# Substitutions in a minibinder against Mobile mystery protein A

A glutamine sits at the heart of the modelled binding site on bacterial Mobile mystery protein A, where the first and third helices of a 73-residue minibinder both reach it. The site also offers basic side chains, threonine hydroxyls and a small nonpolar patch.

Target sequence: MTAIFSHTGRKRLDSKLAEFRPVSRFASPPKGWIRAIRDALGMSGTQLGRRLGMTPQGVQALEQSERHGTIKLETLRRTAEAMDCVLVYALVPRTSLEQMIEERARALALDTLGRVSHSMALEDQEVDRGLEERIEAFVAAGIRERDLWDKP

Starting binder sequence: MTEDERSEMMDILIALVKAAGSFEEAVRATRKVASYEMVLYYFQARVDIYRMEGDKEKLAAYQEMKAILEASH

Co-folded model of the target and the binder:
Amino acid sequence: MTAIFSHTGRKRLDSKLAEFRPVSRFASPPKGWIRAIRDALGMSGTQLGRRLGMTPQGVQALEQSERHGTIKLETLRRTAEAMDCVLVYALVPRTSLEQMIEERARALALDTLGRVSHSMALEDQEVDRGLEERIEAFVAAGIRERDLWDKP
Amino acid sequence: MTEDERSEMMDILIALVKAAGSFEEAVRATRKVASYEMVLYYFQARVDIYRMEGDKEKLAAYQEMKAILEASH
């Protein structure tokens, strides 16, 4: 079963987030977005600084902070607006939200089966053939969604 | 100095300031690797951003380092 704990909002969000793949398409420019955009507009650090009420030195500090990831989100948003741009950002799963849920449920099921398999013949002998189906059935019957993130 | 050269120097200066144990040490460490004008440029840059962000503690720290630098010149 590919859709554990069916959730319409999760599927809709995964569909929207697919638009960001491959995520490398959205890599930041080498000098950051602020510098890339102002260079493309022909706007100097002095001119951007006037729009923000700061010196050209301050604009360079904004660009440094963006590259280092220490800039406040609000500060980046205000800087984008000063150049008549809109700040957009997203959190994109490495795989998908659906796959993350499925992988988490499998990990929990495997941990649980490891503790109880001692009394039954779930060794790597003749039971390998059905192990995946047993994990899926155990997940479907026994694991609650709230339990998925209790462990690291 | 080009904008790119200043940017590279600013990366060095922020690391030196973060490693320093006092404002006086920060001023001394930065001046060992950059001119008075470049260090002043950097301290002013940080004053501007922290003023914009309302970070009173960091604003006061960089204002003090700027004052120490100016007094020693």

All structures and effects on binding described here are computed, not measured. Each round makes a substitution in the best design so far and is judged against that design.

## Round 1: Glu53 to Arg

This round examines Glu53 to Arg in binder helix 3, and the prediction is much weaker binding. The glutamate rests against target Lys72 and Thr75 and hydrogen-bonds to the threonine, whereas the arginine variant cannot be placed reliably on the target. A positive charge beside Lys72 is a plausible cause. Glu53 stays.

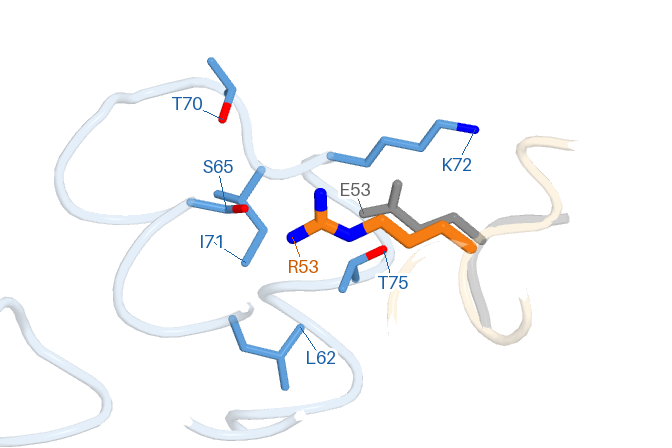
Glu53 to Arg, overlaid on the earlier pose, with the old side chain in gray, the new one in orange and target residues, including Lys72 and Thr75, in blue. Dashes in these pictures mark polar contacts in a single prediction; only those that persist from model to model count as bonds in the text.

## Round 2: Met52 to Gln

In silico, Met52 to Gln should lower affinity sharply. This helix 3 methionine lies against target Met54, Thr75 and Arg78, and without it no dependable bound arrangement emerges. Glutamine has a similar length, which suggests that its polar amide is a poor stand-in for the largely nonpolar thioether. Met52 is retained.

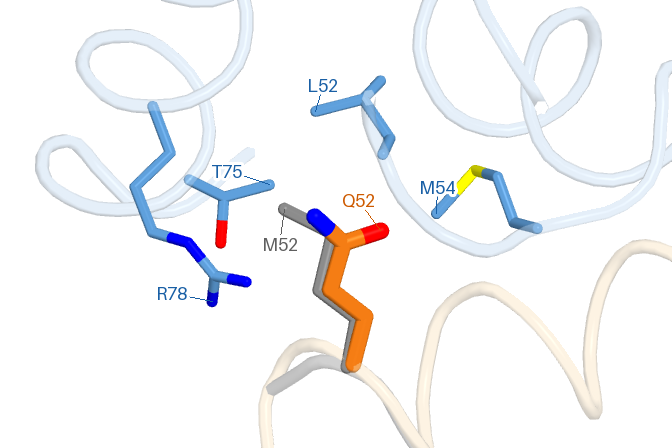
Met52 to Gln, overlaid on the earlier pose beside target Leu52, Met54, Thr75 and Arg78.

## Round 3: Ile49 to Leu

The Ile49 to Leu variant is kept, as it is predicted to bind far better. Both side chains project from helix 3 onto target Ala61 and Leu62, so the contacts alone do not explain the gain. Leucine branches farther from the backbone and generally suits helices better, either of which may help in this background.

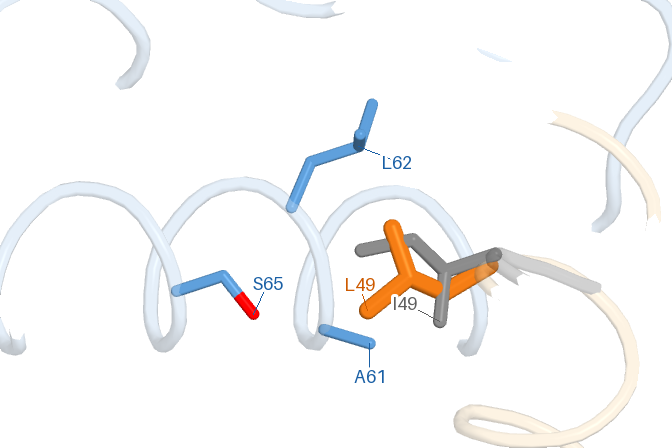
Ile49 to Leu, with target Ala61, Leu62 and Ser65.

## Round 4: Arg6 to Tyr

Against the best design so far, the Arg6 to Tyr variant is expected to be the weaker binder. In helix 1, the arginine only grazes target Gln60, while the tyrosine leans on it and forms a hydrogen bond.

Nearby, however, binder Glu3 loses its salt bridge to target Arg38 and its backbone hydrogen bond to Gln60, and target Lys31 changes partner from binder Asp4 to Glu3. This disturbance may outweigh both the tyrosine's contacts and the new packing of binder Gln44 and Met52 against target Thr55 and Leu62, respectively. Arg6 stays.

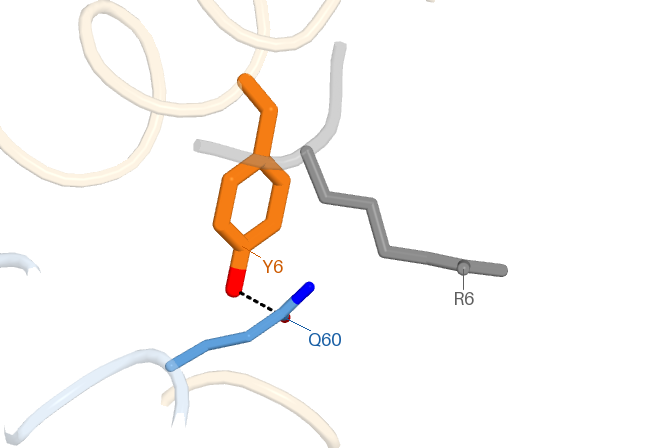
Arg6 to Tyr, beside target Gln60.

## Round 5: Asp48 to Glu

What Asp48 to Glu does is strengthen predicted binding, and it is carried forward. Either acid in this helix 3 position hydrogen-bonds to the backbone and side chain of target Thr55 and touches Gly58. Glutamate also packs against Thr55, and its extra methylene may let the carboxylate reach this target loop more comfortably.

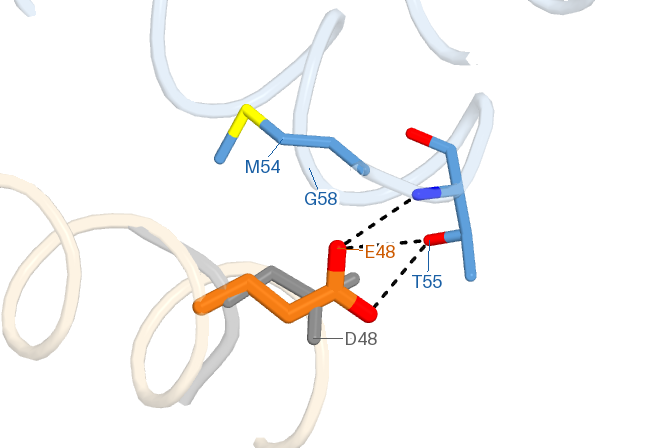
Asp48 to Glu, with target Met54, Thr55 and Gly58.

## Round 6: Glu3 to Asp

For Glu3 to Asp in helix 1, the prediction is reduced binding. The glutamate lies along target Arg35 and forms salt bridges with Arg35 and Arg38. Aspartate keeps only the backbone hydrogen bond to target Gln60. The charge is unchanged, so the shorter side chain probably fails to reach the arginines. Glu3 is retained.

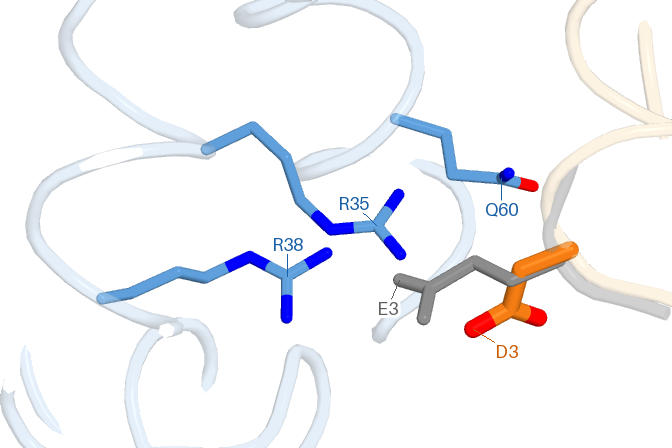
Glu3 to Asp, with target Arg35, Arg38 and Gln60.

## Round 7: Gly21 to Lys

By computation, Gly21 to Lys should leave affinity about the same. The position lies in a binder loop, where neither residue makes lasting contact with the target. A hydrogen bond appears from the backbone of binder Met52 to target Arg78 without evident benefit, and Gly21 stays.

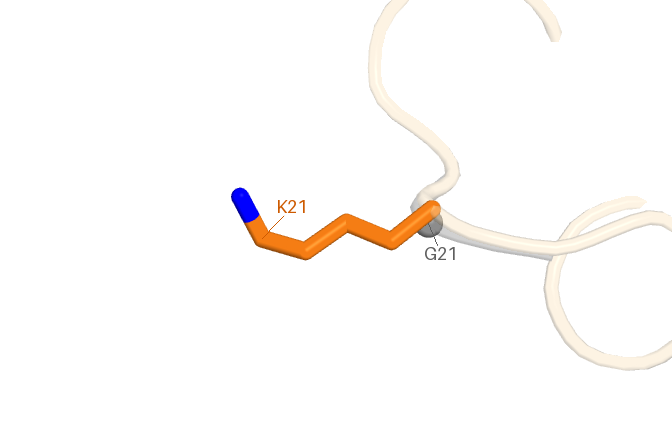
Gly21 to Lys, with no target residue near enough to be drawn.

## Round 8: Ala45 to Gly

The Ala45 to Gly variant is adopted, with better modelled binding. The alanine in helix 3 presses on target Gln57, whereas glycine only brushes Gln57, Gly58 and Ala61. Binder Arg46 also loses its hydrogen bond to target Ser65. These changes do not account for the improvement, and glycine usually destabilizes a helix. Removing the methyl group may allow the two surfaces to settle together more easily.

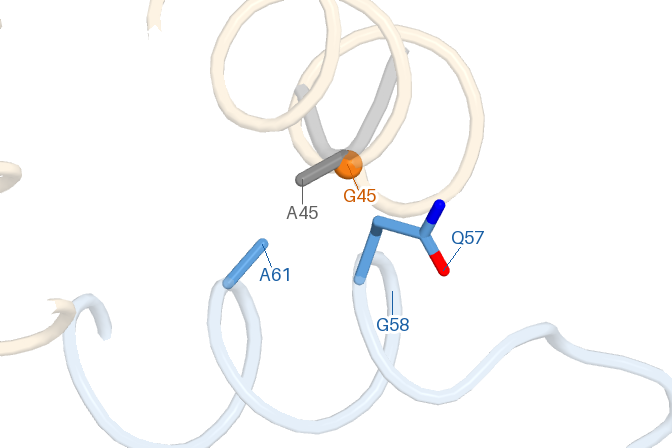
Ala45 to Gly, facing target Gln57, Gly58 and Ala61.

## Round 9: Glu48 to Phe

Compared with the best design so far, the Glu48 to Phe variant is predicted to be the weaker binder. The ring rests on target Met54 and Thr55 but cannot reproduce the glutamate's hydrogen bonds to Thr55. Elsewhere, binder Gln44 and Arg46 gain hydrogen bonds to target Gln57 and Ser65, respectively, and binder Leu49 touches target Leu62. These additions apparently fail to make up for the lost carboxylate, so Glu48 stays.

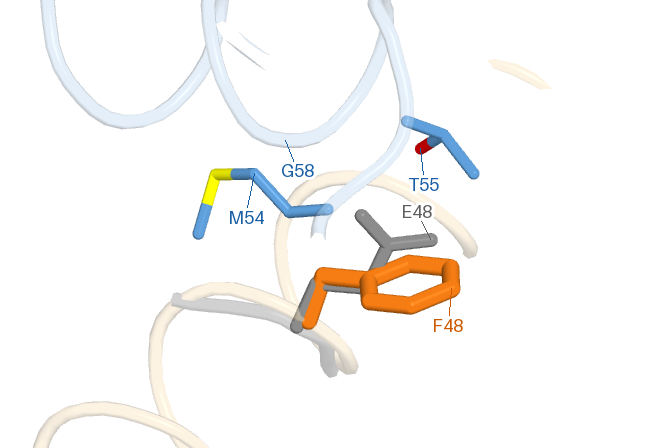
Glu48 to Phe, with target Met54, Thr55 and Gly58.

## Round 10: Asp11 to Tyr

The computed effect of Asp11 to Tyr is to reduce binding. From helix 1, the aspartate hydrogen-bonds to target Gln64, the central glutamine, and to His68, and forms a salt bridge with Arg67. Tyrosine lies across the same residues but hydrogen-bonds only to Arg67. This polar patch seems better served by a compact acid than by an aromatic surface, and Asp11 is retained.

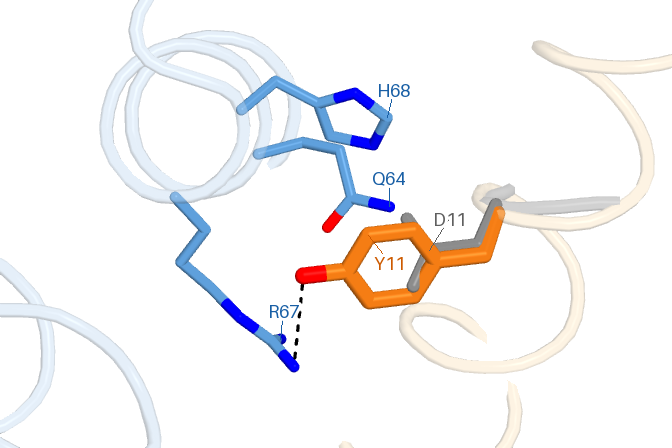
Asp11 to Tyr, with target Gln64, Arg67 and His68.

## Round 11: Met10 to Leu

This round tests Met10 to Leu in helix 1, and the prediction is essentially unchanged binding. Methionine lies against target Gln60 and Gln64. Leucine keeps the Gln60 packing and the backbone hydrogen bond to Gln64. Binder Arg6 now rests on Gln60 too, and the backbone of binder Met52 bonds to target Arg78, possibly offsetting the lost packing. Met10 stays.

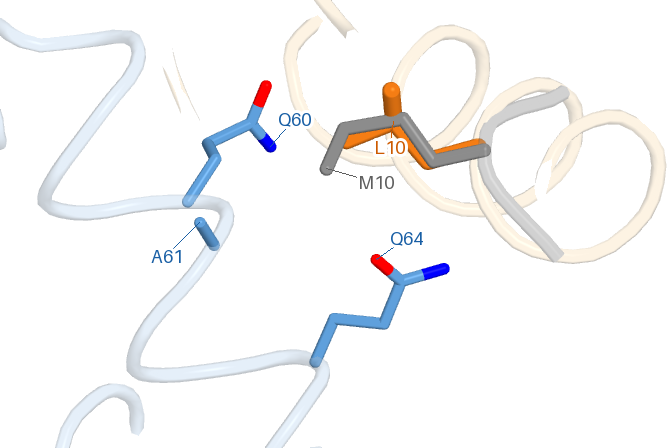
Met10 to Leu, with target Gln60, Ala61 and Gln64.

## Round 12: Met10 to Gln

In silico, Met10 to Gln should not appreciably alter affinity. The packing against target Gln60 and Gln64 disappears, leaving the backbone hydrogen bond to Gln64. Together with the leucine result, this suggests that the side chain contributes little here. The substitution is not carried forward.

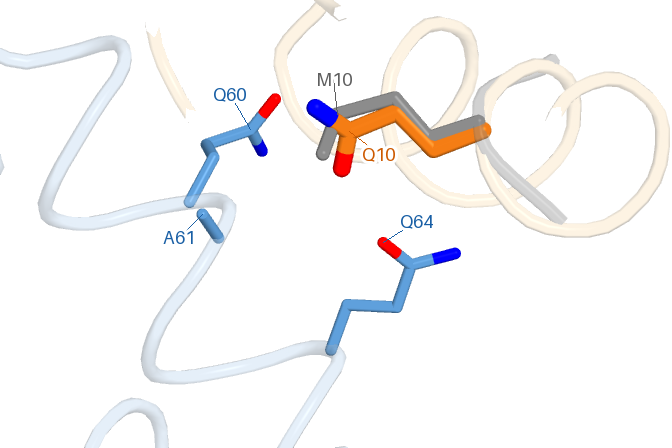
Met10 to Gln, with target Gln60, Ala61 and Gln64.

## Round 13: Glu48 to Asn

The Glu48 to Asn variant is dropped, as it is predicted to bind far worse. Glutamate holds target Thr55 through hydrogen bonds and touches Gly58, but the asparagine variant's placement is too uncertain to assign contacts. Both neutral replacements fare poorly, pointing to a preference for a carboxylate, which is a strong hydrogen-bond acceptor. Asparagine may suffer more because it also lacks glutamate's reach and phenylalanine's packing surface.

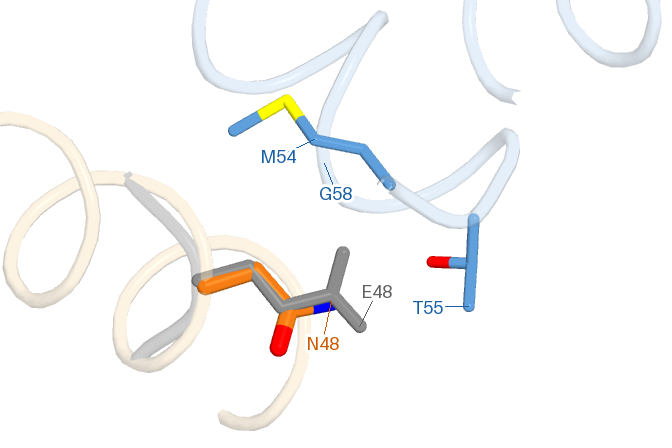
Glu48 to Asn, overlaid on the earlier pose beside target Met54, Thr55 and Gly58.

## Round 14: Leu49 to Ala

Relative to the best design so far, the Leu49 to Ala variant is expected to bind about equally well. Leucine at this stage touches target Ala61, while alanine touches Leu62. Binder Met10 and Arg46 take up packing against Ala61, and Arg46 also hydrogen-bonds to its backbone, so other residues may compensate for the smaller side chain. Leu49 stays.

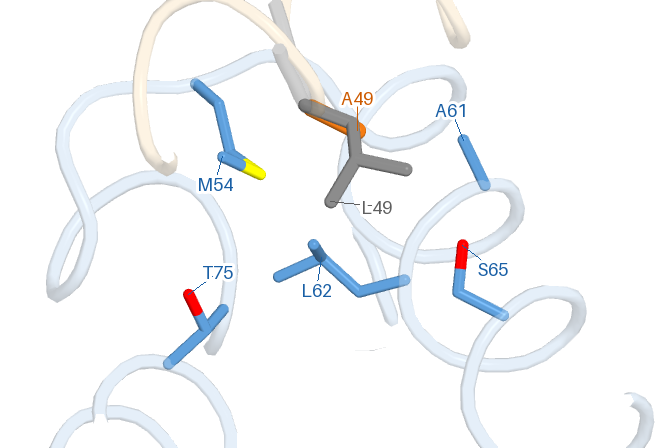
Leu49 to Ala, with target Met54, Ala61, Leu62, Ser65 and Thr75.

## Round 15: Glu53 to Asp

What Glu53 to Asp does is leave predicted binding much as it is. Aspartate preserves the hydrogen bond to target Thr75, the packing against Lys72 and the bond from its own backbone to Lys72. It gives up the packing against Thr75 and the bond to the Lys72 backbone.

Elsewhere, the backbone of binder Met52 bonds to target Arg78, and binder Glu3 no longer lies along target Arg35. Given the arginine result, charge appears to matter more than length at position 53. Glu53 is retained.

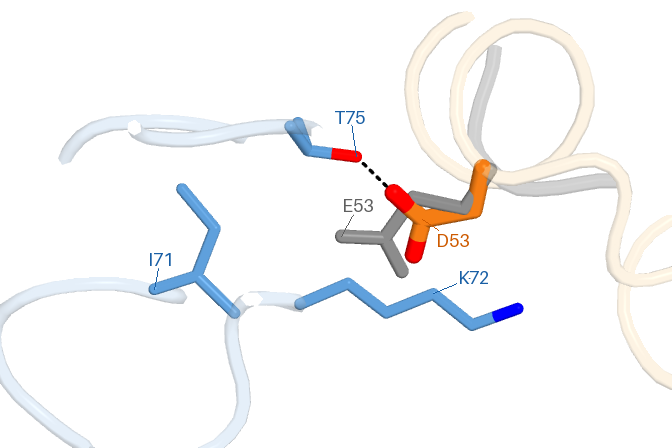
Glu53 to Asp, with target Ile71, Lys72 and Thr75.

## Round 16: Ile14 to Leu

For Ile14 to Leu in helix 1, the prediction is no clear change in binding. The side chain trades contact with target Gln64 for contact with His68, one turn along the same target helix. The exchange appears even, and Ile14 stays.

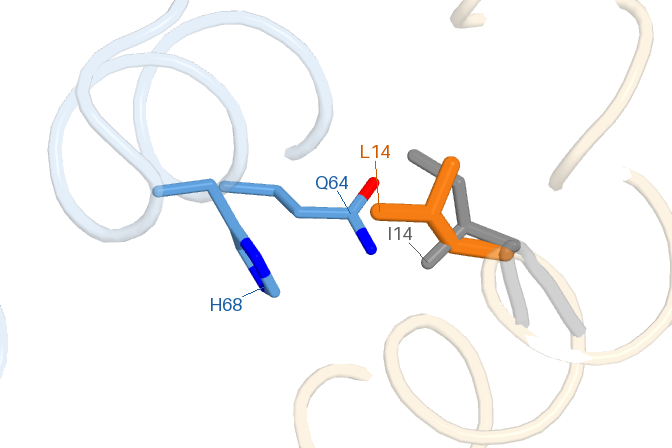
Ile14 to Leu, with target Gln64 and His68.

## Round 17: Leu49 to Ile

By computation, Leu49 to Ile, which restores the starting residue, should leave affinity about the same. Leucine touches target Ala61, and isoleucine adds Met54, Gly58 and Leu62, while binder Arg46 gains hydrogen bonds to target Ser65 and the Ala61 backbone. The wider contact brings no clear advantage, so Leu49 stays.

The large difference of round 3 is thus absent here. Binder positions 45 and 48 have since changed, which suggests that the value of leucine depends on its neighbours.

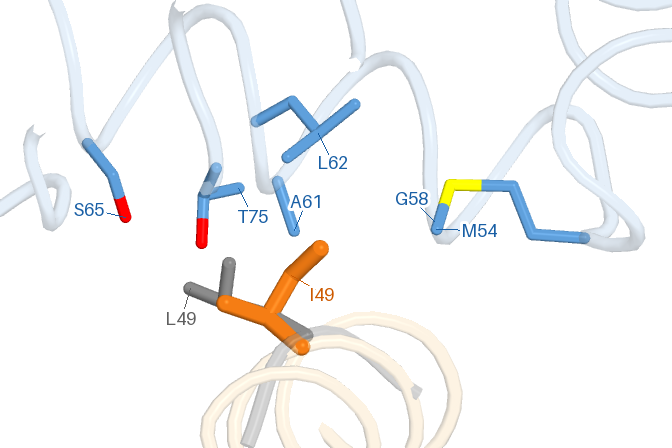
Leu49 to Ile, with target residues including Met54, Gly58, Ala61 and Leu62.

## The design combining Ala45 to Gly, Asp48 to Glu and Ile49 to Leu

The best design overall carries these three substitutions, all in helix 3. It is predicted to bind far better than the start, and its interface is modelled with confidence.

Final binder sequence: MTEDERSEMMDILIALVKAAGSFEEAVRATRKVASYEMVLYYFQGRVELYRMEGDKEKLAAYQEMKAILEASH

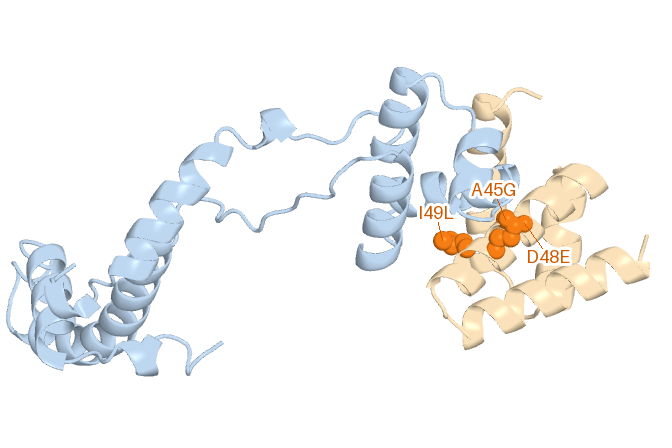
The whole final complex, with the target in pale blue, the binder in pale orange and the side chains that differ from the start as orange spheres.

## What the predictions favor for this target

In binder helix 1, the predictions favor acids facing the target's basic residues: glutamate at position 3, long enough to reach Arg35 and Arg38, and aspartate at position 11 against Gln64, Arg67 and His68. Binder positions 10 and 14 tolerate the replacements tried.

In helix 3, they favor glutamate at position 48 for target Thr55, methionine at 52 against target Met54, Thr75 and Arg78, and either acid at 53 beside target Lys72 and Thr75. Glycine is preferred over alanine at binder position 45. Leucine suits position 49, although isoleucine and alanine do about as well once Gly45 and Glu48 are present.

The binder changes to avoid are a shorter acid at position 3, tyrosine at 6 or 11, loss of the carboxylate at 48, a polar amide at 52 and charge reversal at 53. Wherever an aromatic ring is tried, it adds packing at the cost of an acid's salt bridges or hydrogen bonds, and the predictions favor keeping those polar contacts.